# Antibody swaps against a VOC domain-containing protein

The target is a VOC domain-containing protein: MPVSLHHIVIDAHDLPALARFWAGVLGWRILSQREREVVIGPDETAPVGICFMPVTDRKVVKNRLHLDLTSAAEDREAEIERILALGARRADVGQSGSESWTVLADPEGNEFCVVRPKETLIG

The starting antibody Fv, numbered sequentially along each chain: VH: EVQLVQSGAEVKKPGASVKVSCKASGYTFTEYYTHWVRQAPGQGLEWIGGILPEYDLTKYRQKFQGRVTMTADTSTSTVYMELSSLRSEDTAVYYCARFLVDDDTGDVKFAFKVWGQGTLVTVSS VL: DVQVTQSPSSLSASVGDRVTITCRSSQSLPPNLLPYASSWYLHKPGKAPQLLIYELSNRLSGVPDRFSGSGSGTDFTLTISSLQPEDFATYYCMQTIPTPYTFGQGTKVEIK

Computed backbone of the complex, before any changes:
């Protein structure tokens, strides 16, 4: 049997703040909360969650891994504004601005995208 | 019993440094931040920073950045806070503190439940 | 940084009085995050601060039920429904999300 994807791990300088940002963005719950580790997910039975762990290194370059988020077409602009209000920033990683995705950064500078509405993993 | 016990009072001259200790007992202290909070005479409470010993991870309030250093000695379950370039406005009672932990789940509630007894640091010429 | 302004700075009251203390944060939290942001402390000279209320409205075990906390948006309130002799102290609120953690400037509750 292959391994299962269990957590996406995000290293954080301010665990409780960053975890709550992402819980707010995704509409997820705080499932466990330790000073050394915070886990968020829709519920404890969800197949994948996000785990936040402490880091001392400073981010210096663009991440090579990022999350892609999608929404229903009618909600997309309101969701982007909601995510910005939670503490995200628009980010410039070299895109022209005509793309079908919007590049944002979380409060610790991790880049992520809000992509066009998608029904499946490939479209 | 979860306890934090601090070193005794200190008197220092301006420009000196002070190192206050905070000994933890009754829990695995490396898994939790030990925070430092001070109160100057006639003033309110002020958070200075904290250290998470497991990762040697520190966070300091901006105004103390460059003057404060927190370290841990895992063999003695002790955290140290060193404040350098002391001024008269650094005269205060310094507390170490830890957040409330839910006994059933182990979850941290972000509120200071456990406090050391306080250490008076007096900076006078 | 999030600033927390506490009011009143002092008050005089008698045993049995109802006392209300308010803190206002410079930053509004979404409703789903608000409970995680605030706590209330009692502080007497020569003693360490004592936690009363955590996560907006939860009384710490052993704290009398005359103490209650509430809040919405940027405003957080501590209420003492019937003041007792041991309640004459200075009270602080604190916000913990995001860092740095910030305390209100304190409210001294004095005997009238």
């Amino acid at each position: 049997m292959p391994v299962s994807l269990h957590h996406i791990v995000i290293d954080a300088h301010d665990l409780p703040a960053l975890a709550r940002f992402w819980a707010g963005v995704l509409g997820w719950r705080i499932l466990s909360q330790r000073e050394r580790e915070v886990v968020i997910g829709p519920d404890e039975t969800a197949p994948v969650g996000i785990c936040f762990m402490p880091v001392t290194d400073r981010k210096v370059v663009k991440n090579r891994l990022h999350l892609d988020l999608t929404s229903a077409a009618e909600d997309r602009e309101a969701e982007i504004e909601r995510i910005l209000a939670l503490g995200a920033r628009r980010a410039d990683v070299g895109q022209s601005g005509s793309e079908s995705w919007t590049v944002l950064a979380d409060p610790e500078g991790n880049e992520f995208c809000v992509v066009r509405p998608k029904e499946t993993l490939i479209g | 019993e979860v306890q934090l016990v601090q070193s005794g009072a200190e008197v220092k001259k301006p420009g000196a440094s002070v190192k206050v200790s905070c000994k933890a007992s009754g829990y695995t202290f490396t898994e939790y931040y030990t925070h430092w909070v001070r109160q100057a005479p006639g003033q309110g409470l002020e958070w200075i920073g904290g250290i998470l010993p497991e990762y040697d991870l520190t966070k300091y309030r901006q105004k103390f950045q460059g003057r404060v250093t927190m370290t841990a000695d895992t063999s003695t379950s002790t955290v140290y806070m060193e404040l350098s370039s002391l001024r008269s406005e650094d005269t205060a009672v310094y507390y170490c503190a830890r957040f409330l932990v839910d006994d059933d789940t182990g979850d941290v509630k972000f509120a200071f439940k456990v406090w050391g007894q306080g250490t008076l640091v007096t900076v006078s010429s | 940084d999030v600033q927390v302004t506490q009011s009143p700075s002092s008050l005089s009251a008698s045993v049995g009085d109802r006392v209300t203390i308010t803190c206002r944060s410079s930053q509004s939290l979404p409703p789903n995050l608000l409970p995680y942001a605030s706590s209330w402390y009692l502080h007497k000279p020569g003693k360490a601060p004592q936690l009363l209320i955590y996560e907006l409205s939860n009384r710490l075990s052993g704290v009398p039920d005359r103490f209650s906390g509430s809040g919405s948006g940027t405003d957080f309130t501590l209420t003492i429904s019937s003041l007792q002799p041991e309640d004459f102290a200075t009270y602080y609120c604190m916000q913990t999300i995001p860092t740095p953690y910030t305390f209100g400037q304190g409210t001294k509750v004095e005997i009238k």

All structures and changes in binding described here are computed predictions, not laboratory measurements.

## The heavy-chain loops along target Gln33 to Arg36

What does heavy-chain L52H do in CDR-H2?

It makes a poorer predicted binder, so the starting design stays. Leu52 rests against target Arg36 and Pro54, whereas the histidine mutant cannot be placed reliably on the target. A polar ring may suit proline and the aliphatic stem of arginine less well than leucine does.

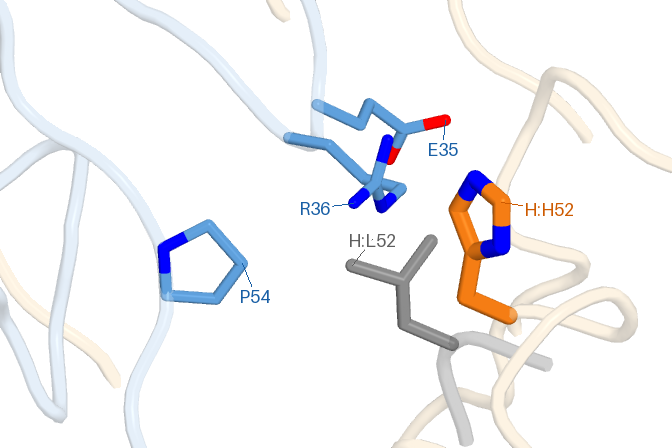
Heavy-chain L52H beside target Glu35, Arg36 and Pro54, with the old side chain gray, the new one orange and the target's residues blue. In every panel, a dashed line is a polar contact in that particular model; the text counts only contacts that most of the models share.

How does heavy-chain V108F fare in CDR-H3?

It underperforms in silico and is dropped. Val108 hydrogen-bonds through its backbone to target Gln33 and lies against target Arg34 and Glu35. The mutant's binding geometry is uncertain, but a phenyl ring could be too bulky where the backbones run so close.

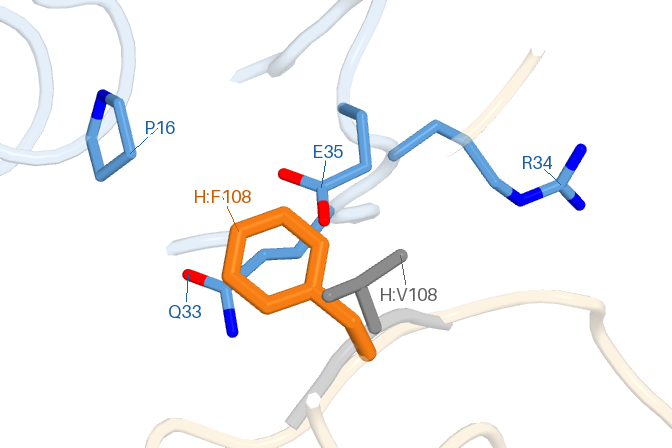
Heavy-chain V108F with target Pro16, Gln33, Arg34 and Glu35.

What about the next position, with heavy-chain K109H?

Predicted binding is about the same, and the swap is not kept. Lys109 only grazes target Gln33, and histidine makes no lasting contact, which suggests that this side chain contributes little to the interface.

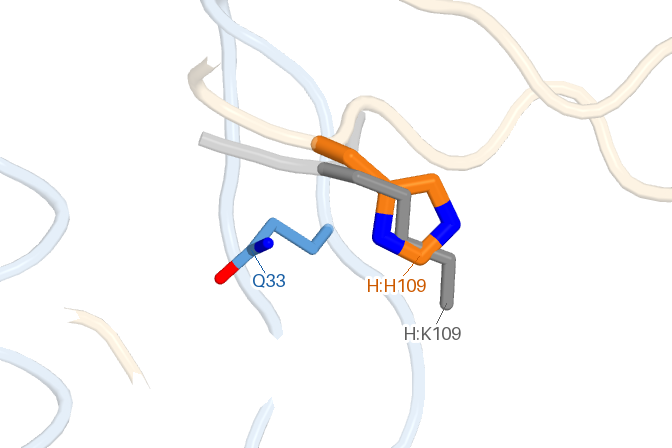
Heavy-chain K109H near target Gln33.

What happens when heavy-chain Y33R is paired with light-chain P30Q?

The calculation disfavors the pair, and both are discarded. Heavy-chain Tyr33, in CDR-H1, leans on target Glu35 and hydrogen-bonds to it through the backbone, while light-chain Pro30, in CDR-L1, meets target Leu86. The mutant has no dependable placement, and neither swap can be blamed alone.

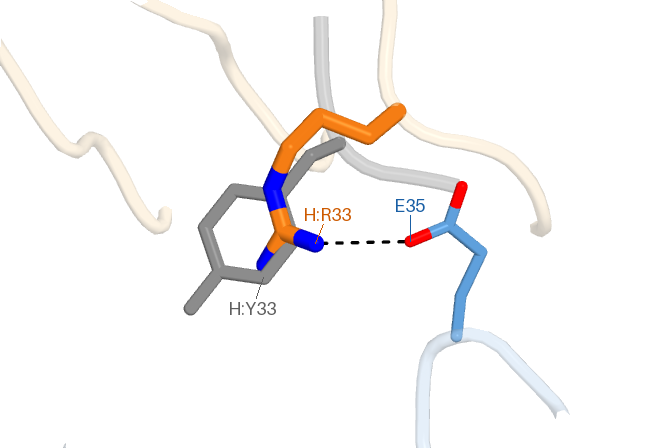
Heavy-chain Y33R with target Glu35.

Does heavy-chain G106Y change anything in CDR-H3?

The mutant is level with the starting design by the score, so glycine stays. Either residue hydrogen-bonds to target Arg34 through its backbone. That bond needs no particular side chain, which may explain why even tyrosine is tolerated.

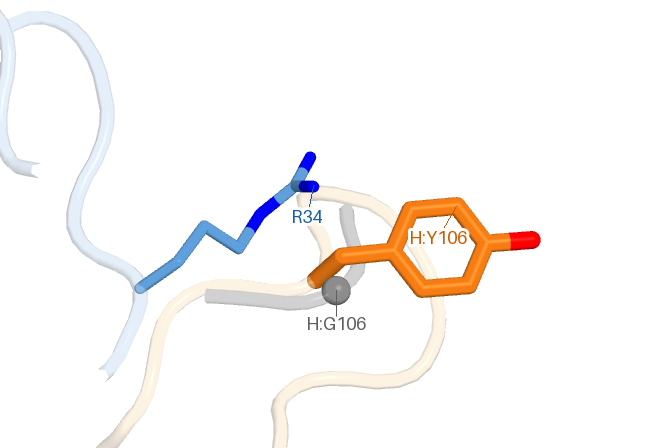
Heavy-chain G106Y beside target Arg34.

## The target helix at Pro16 and the surface around Arg36

What comes of heavy-chain F110P together with light-chain I97F?

Predicted binding is weaker, and neither swap is retained. Heavy-chain Phe110, in CDR-H3, contacts target Pro16 and Gln33; light-chain Ile97, in CDR-L3, sits against Ala17 and Arg20 of the target helix. Proline could distort its loop or phenylalanine could crowd the helix, but the modelled complex is too uncertain to tell.

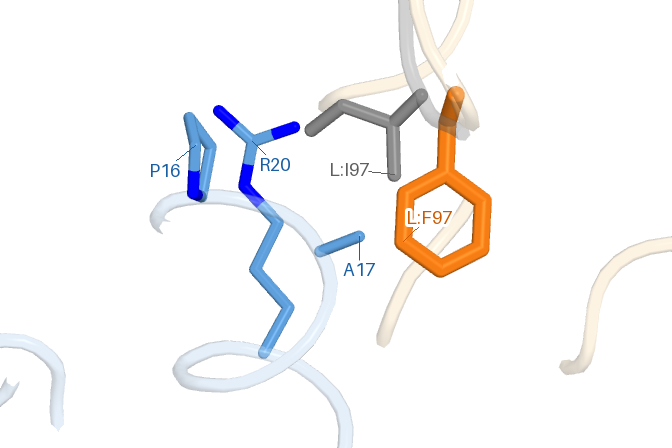
Light-chain I97F with target Pro16, Ala17 and Arg20.

How does heavy-chain L52W/T105E compare?

It is inferior by the score, leaving the starting design in place. Leu52 in CDR-H2 touches target Arg36 and Pro54, and the backbone of Thr105 in CDR-H3 hydrogen-bonds to target Arg34. With no trustworthy contacts for the mutant, the effects of added bulk and added charge remain unresolved.

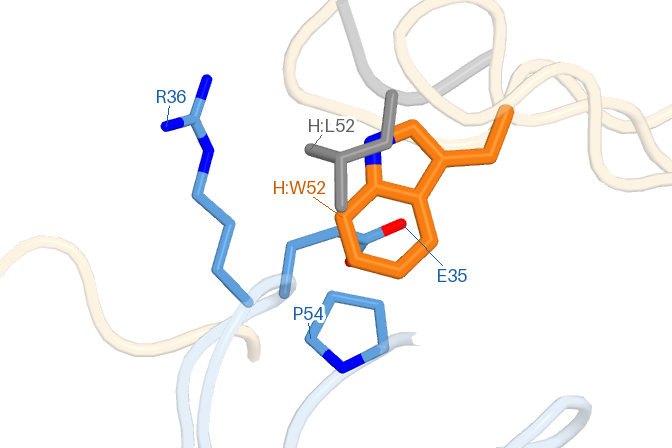
Heavy-chain L52W with target Glu35, Arg36 and Pro54.

What does heavy-chain F110L do in CDR-H3?

It gives a far better predicted binder, which becomes the best design so far. Phe110 touches target Pro16 and Gln33, while Leu110 keeps only Pro16; elsewhere, heavy-chain Leu52 gains contact with target Glu35. A smaller hydrophobic side chain may let the surrounding loops settle more comfortably, though the contacts alone do not explain so large a gain.

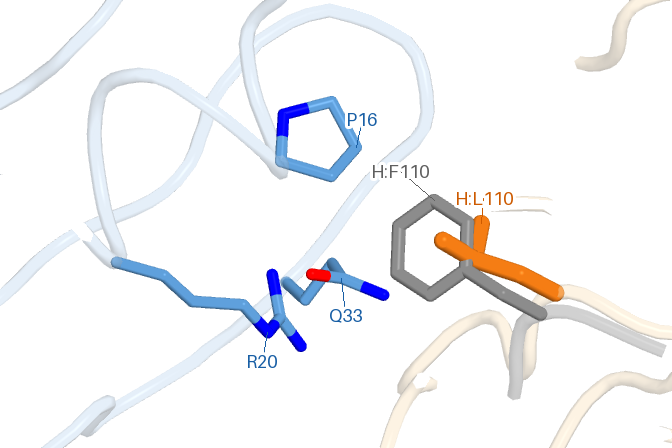
Heavy-chain F110L with target Pro16, Arg20 and Gln33.

## The target loop at Glu35 and Arg36

How does heavy-chain Y33R behave when added alone to the F110L design?

It underperforms in silico, so tyrosine stays. Arg33 preserves tyrosine's packing and backbone hydrogen bond with target Glu35, adding a salt bridge and a bond to that residue's backbone. Heavy-chain Glu31 also pairs with target Arg36. These attractive contacts do not explain the loss; perhaps stripping water from the charged groups costs more than pairing them returns.

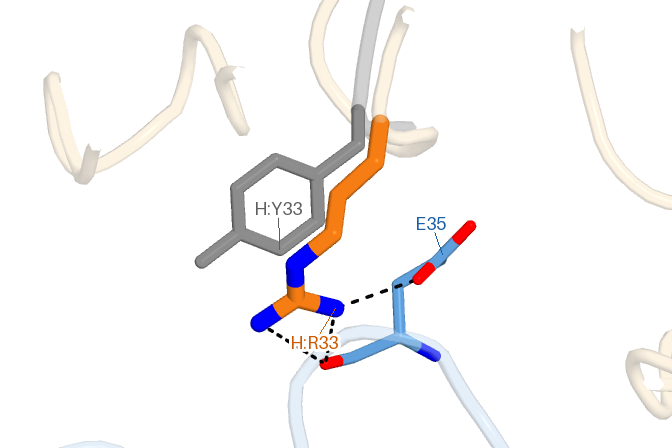
Heavy-chain Y33R beside target Glu35.

What is the effect of heavy-chain Y55Q/T105E?

The calculation shows no clear preference, and the pair is not carried forward. In CDR-H2, Gln55 lies against target Arg36 as tyrosine does. In CDR-H3, Glu105 keeps threonine's backbone bond to target Arg34, and heavy-chain Asp107 picks up contact with target Ser32. Neither replaced side chain appears essential.

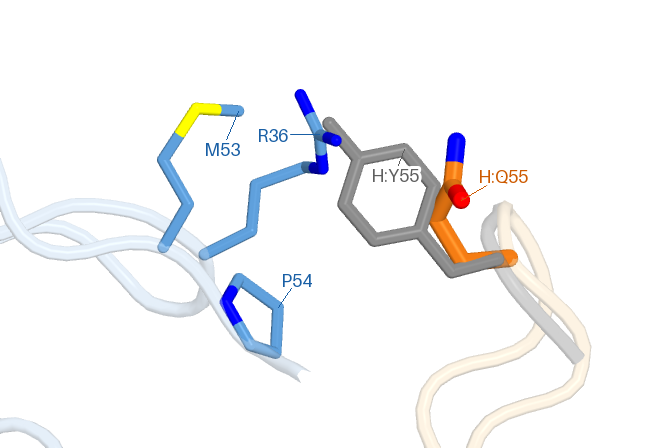
Heavy-chain Y55Q with target Arg36, Met53 and Pro54.

And heavy-chain F99H, at the base of CDR-H3?

Predicted binding is essentially unchanged, so phenylalanine remains. Phe99 just brushes target Glu35, whereas histidine hydrogen-bonds to it. The new bond may merely replace those that both groups would make with water.

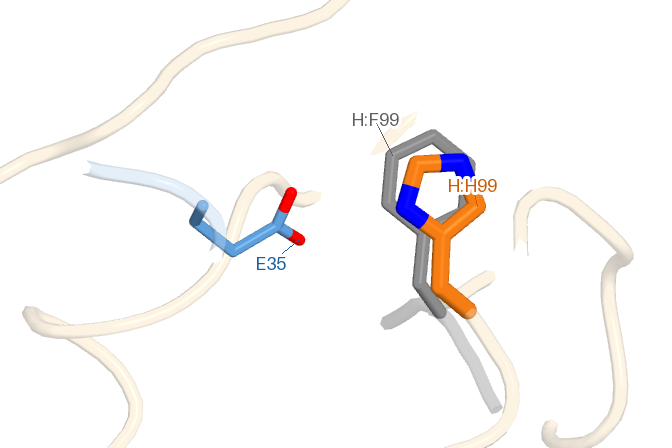
Heavy-chain F99H beside target Glu35.

What follows from heavy-chain V108Q with light-chain N32Y?

This mutant is a far poorer predicted binder and is set aside. Heavy-chain Gln108 retains valine's contacts with target Gln33, Arg34 and Glu35 and adds hydrogen bonds to Glu35. In CDR-L1, light-chain Asn32 scarcely reaches target Gly24 and Leu86, while tyrosine presses against target Arg20, Phe21 and Leu86 and bonds to the Leu86 backbone.

Nearby contacts shift too: heavy-chain His35 and Phe99 engage target Glu35 as heavy-chain Leu52 leaves it, and light-chain Ile97 loses target Ala17. Polar crowding around Glu35 is a possible cause, but the swaps are not tested separately.

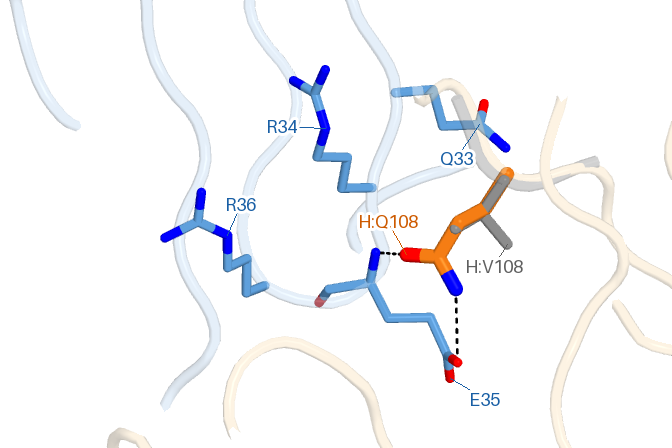
Heavy-chain V108Q with target Gln33, Arg34, Glu35 and Arg36.

## CDR-H2 and the light-chain loops

What happens with heavy-chain Y55L and light-chain P98G?

The mutant outperforms the F110L design in silico and becomes the best design so far. Heavy-chain Leu55 takes over tyrosine's contact with target Arg36. Light-chain Gly98, like proline, only skims target Asp14 and Ala17, and now Arg20 as well.

More changes around it. The backbones of light-chain Thr96 and Ile97 now hydrogen-bond to target Arg20, while Ile97 gives up its packing against target Ala17 and Arg20. Light-chain Leu33 also reaches target Ala23. Glycine may free CDR-L3 to turn its backbone toward the arginine, though the credit belongs to the pair.

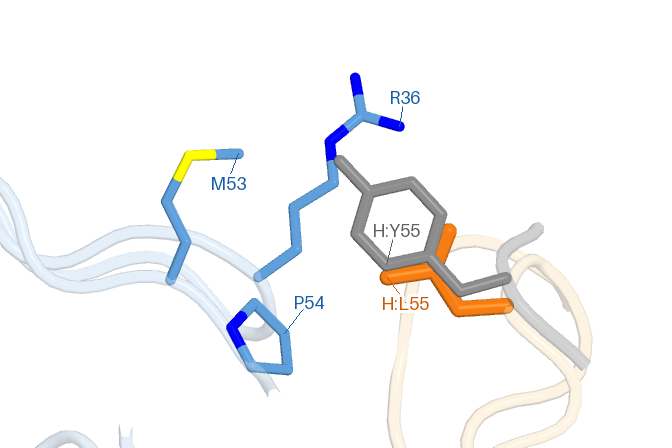
Heavy-chain Y55L with target Arg36, Met53 and Pro54.

How does heavy-chain L52H/E54D fare on that design?

It is disfavored by the calculation and dropped. Asp54 maintains glutamate's packing and salt bridge with target Arg36, but His52 only grazes target Glu35 and Arg36, where leucine sits firmly against Glu35. New contacts from heavy-chain Glu31 to target Arg36 and heavy-chain Leu57 to target Thr56 do not compensate. Histidine is the likelier cause, since it also underperforms alone in the starting design.

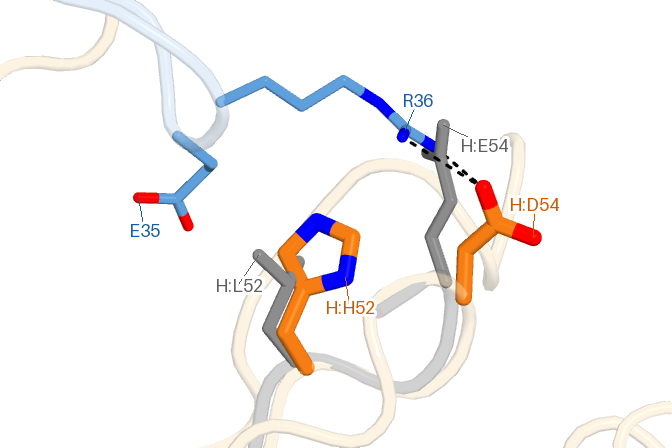
Heavy-chain L52H/E54D with target Glu35 and Arg36.

What does heavy-chain L52S do at the same spot?

Predicted binding is far weaker, so leucine stays. Serine loses the packing against target Glu35 and hardly reaches target Arg36, although heavy-chain Leu57 gains target Thr56 and light-chain Leu29 gains target Arg20. Together with the histidine and tryptophan mutants, this suggests that the site suits a medium-sized aliphatic side chain.

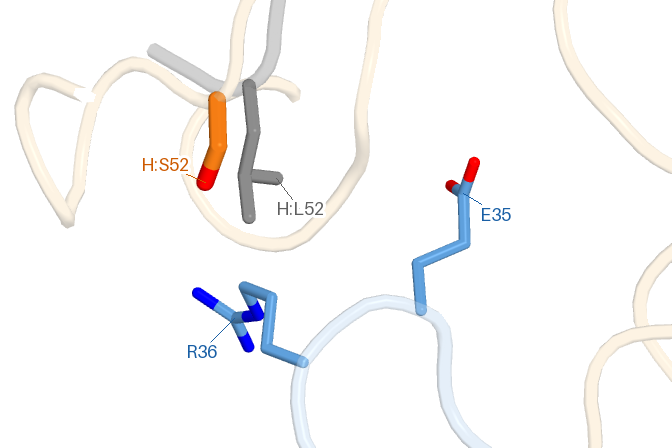
Heavy-chain L52S with target Glu35 and Arg36.

What about light-chain N32Y/Y36L in CDR-L1?

It roughly matches the best design so far in silico and is not adopted. Asn32 makes only glancing contact with target Trp28, while Tyr32 hydrogen-bonds to the backbones of target Ala23 and Trp28 and lies against target Gly27. Light-chain Leu36 keeps tyrosine's contact with target Arg20 but loses target Ile30. The gains and loss may cancel, or each may matter little.

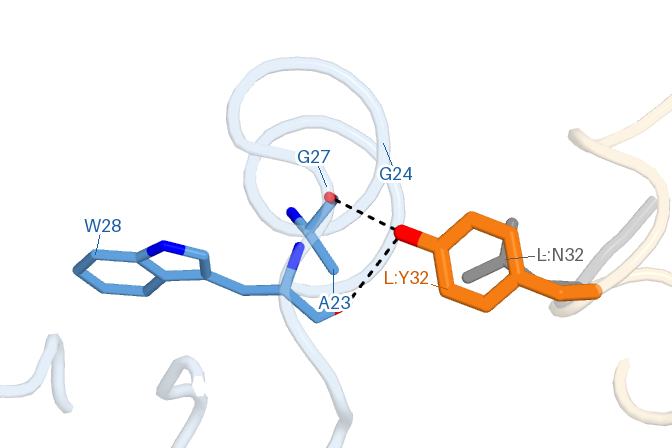
Light-chain N32Y with target Ala23, Gly24, Gly27 and Trp28.

## The interface as a whole

The best design overall carries heavy-chain Y55L/F110L and light-chain P98G. It is a far better predicted binder than the start, with a confidently modelled interface.

Its sequence is: VH: EVQLVQSGAEVKKPGASVKVSCKASGYTFTEYYTHWVRQAPGQGLEWIGGILPELDLTKYRQKFQGRVTMTADTSTSTVYMELSSLRSEDTAVYYCARFLVDDDTGDVKLAFKVWGQGTLVTVSS VL: DVQVTQSPSSLSASVGDRVTITCRSSQSLPPNLLPYASSWYLHKPGKAPQLLIYELSNRLSGVPDRFSGSGSGTDFTLTISSLQPEDFATYYCMQTIGTPYTFGQGTKVEIK

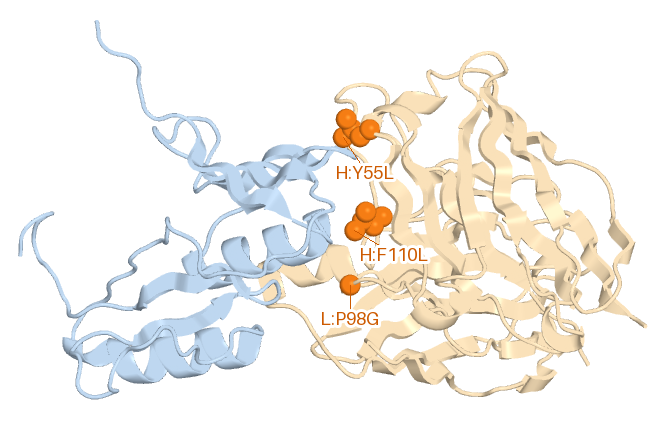
The whole final complex, with the target pale blue, the binder pale orange and the side chains that differ from the start as orange spheres.

What does this target want from a binder?

The predictions favor a heavy-chain CDR-H3 whose backbone, at residues 105, 106 and 108, hydrogen-bonds along target Gln33 and Arg34. Acidic heavy-chain Asp107 and Glu54 pair with target Arg34 and Arg36, respectively. Around these polar links, moderately sized hydrophobic side chains are preferred on the heavy chain: Leu110 against target Pro16, and Leu52 and Val108, alongside aromatic Tyr33, against target Glu35. Heavy-chain positions 55, 105, 106 and 109 appear more permissive.

On the light chain, the favored arrangement sets Leu33 and Tyr36 against target Arg20, offers that arginine the CDR-L3 backbone next to Gly98, and hydrogen-bonds Thr99 to target Asp14.

The predictions argue against serine or histidine at heavy-chain 52, a bulky ring at heavy-chain 108 and arginine at heavy-chain 33. They also discourage adding polar partners for target Glu35 simply because it is charged, since no mutant that gains such bonds is a better predicted binder.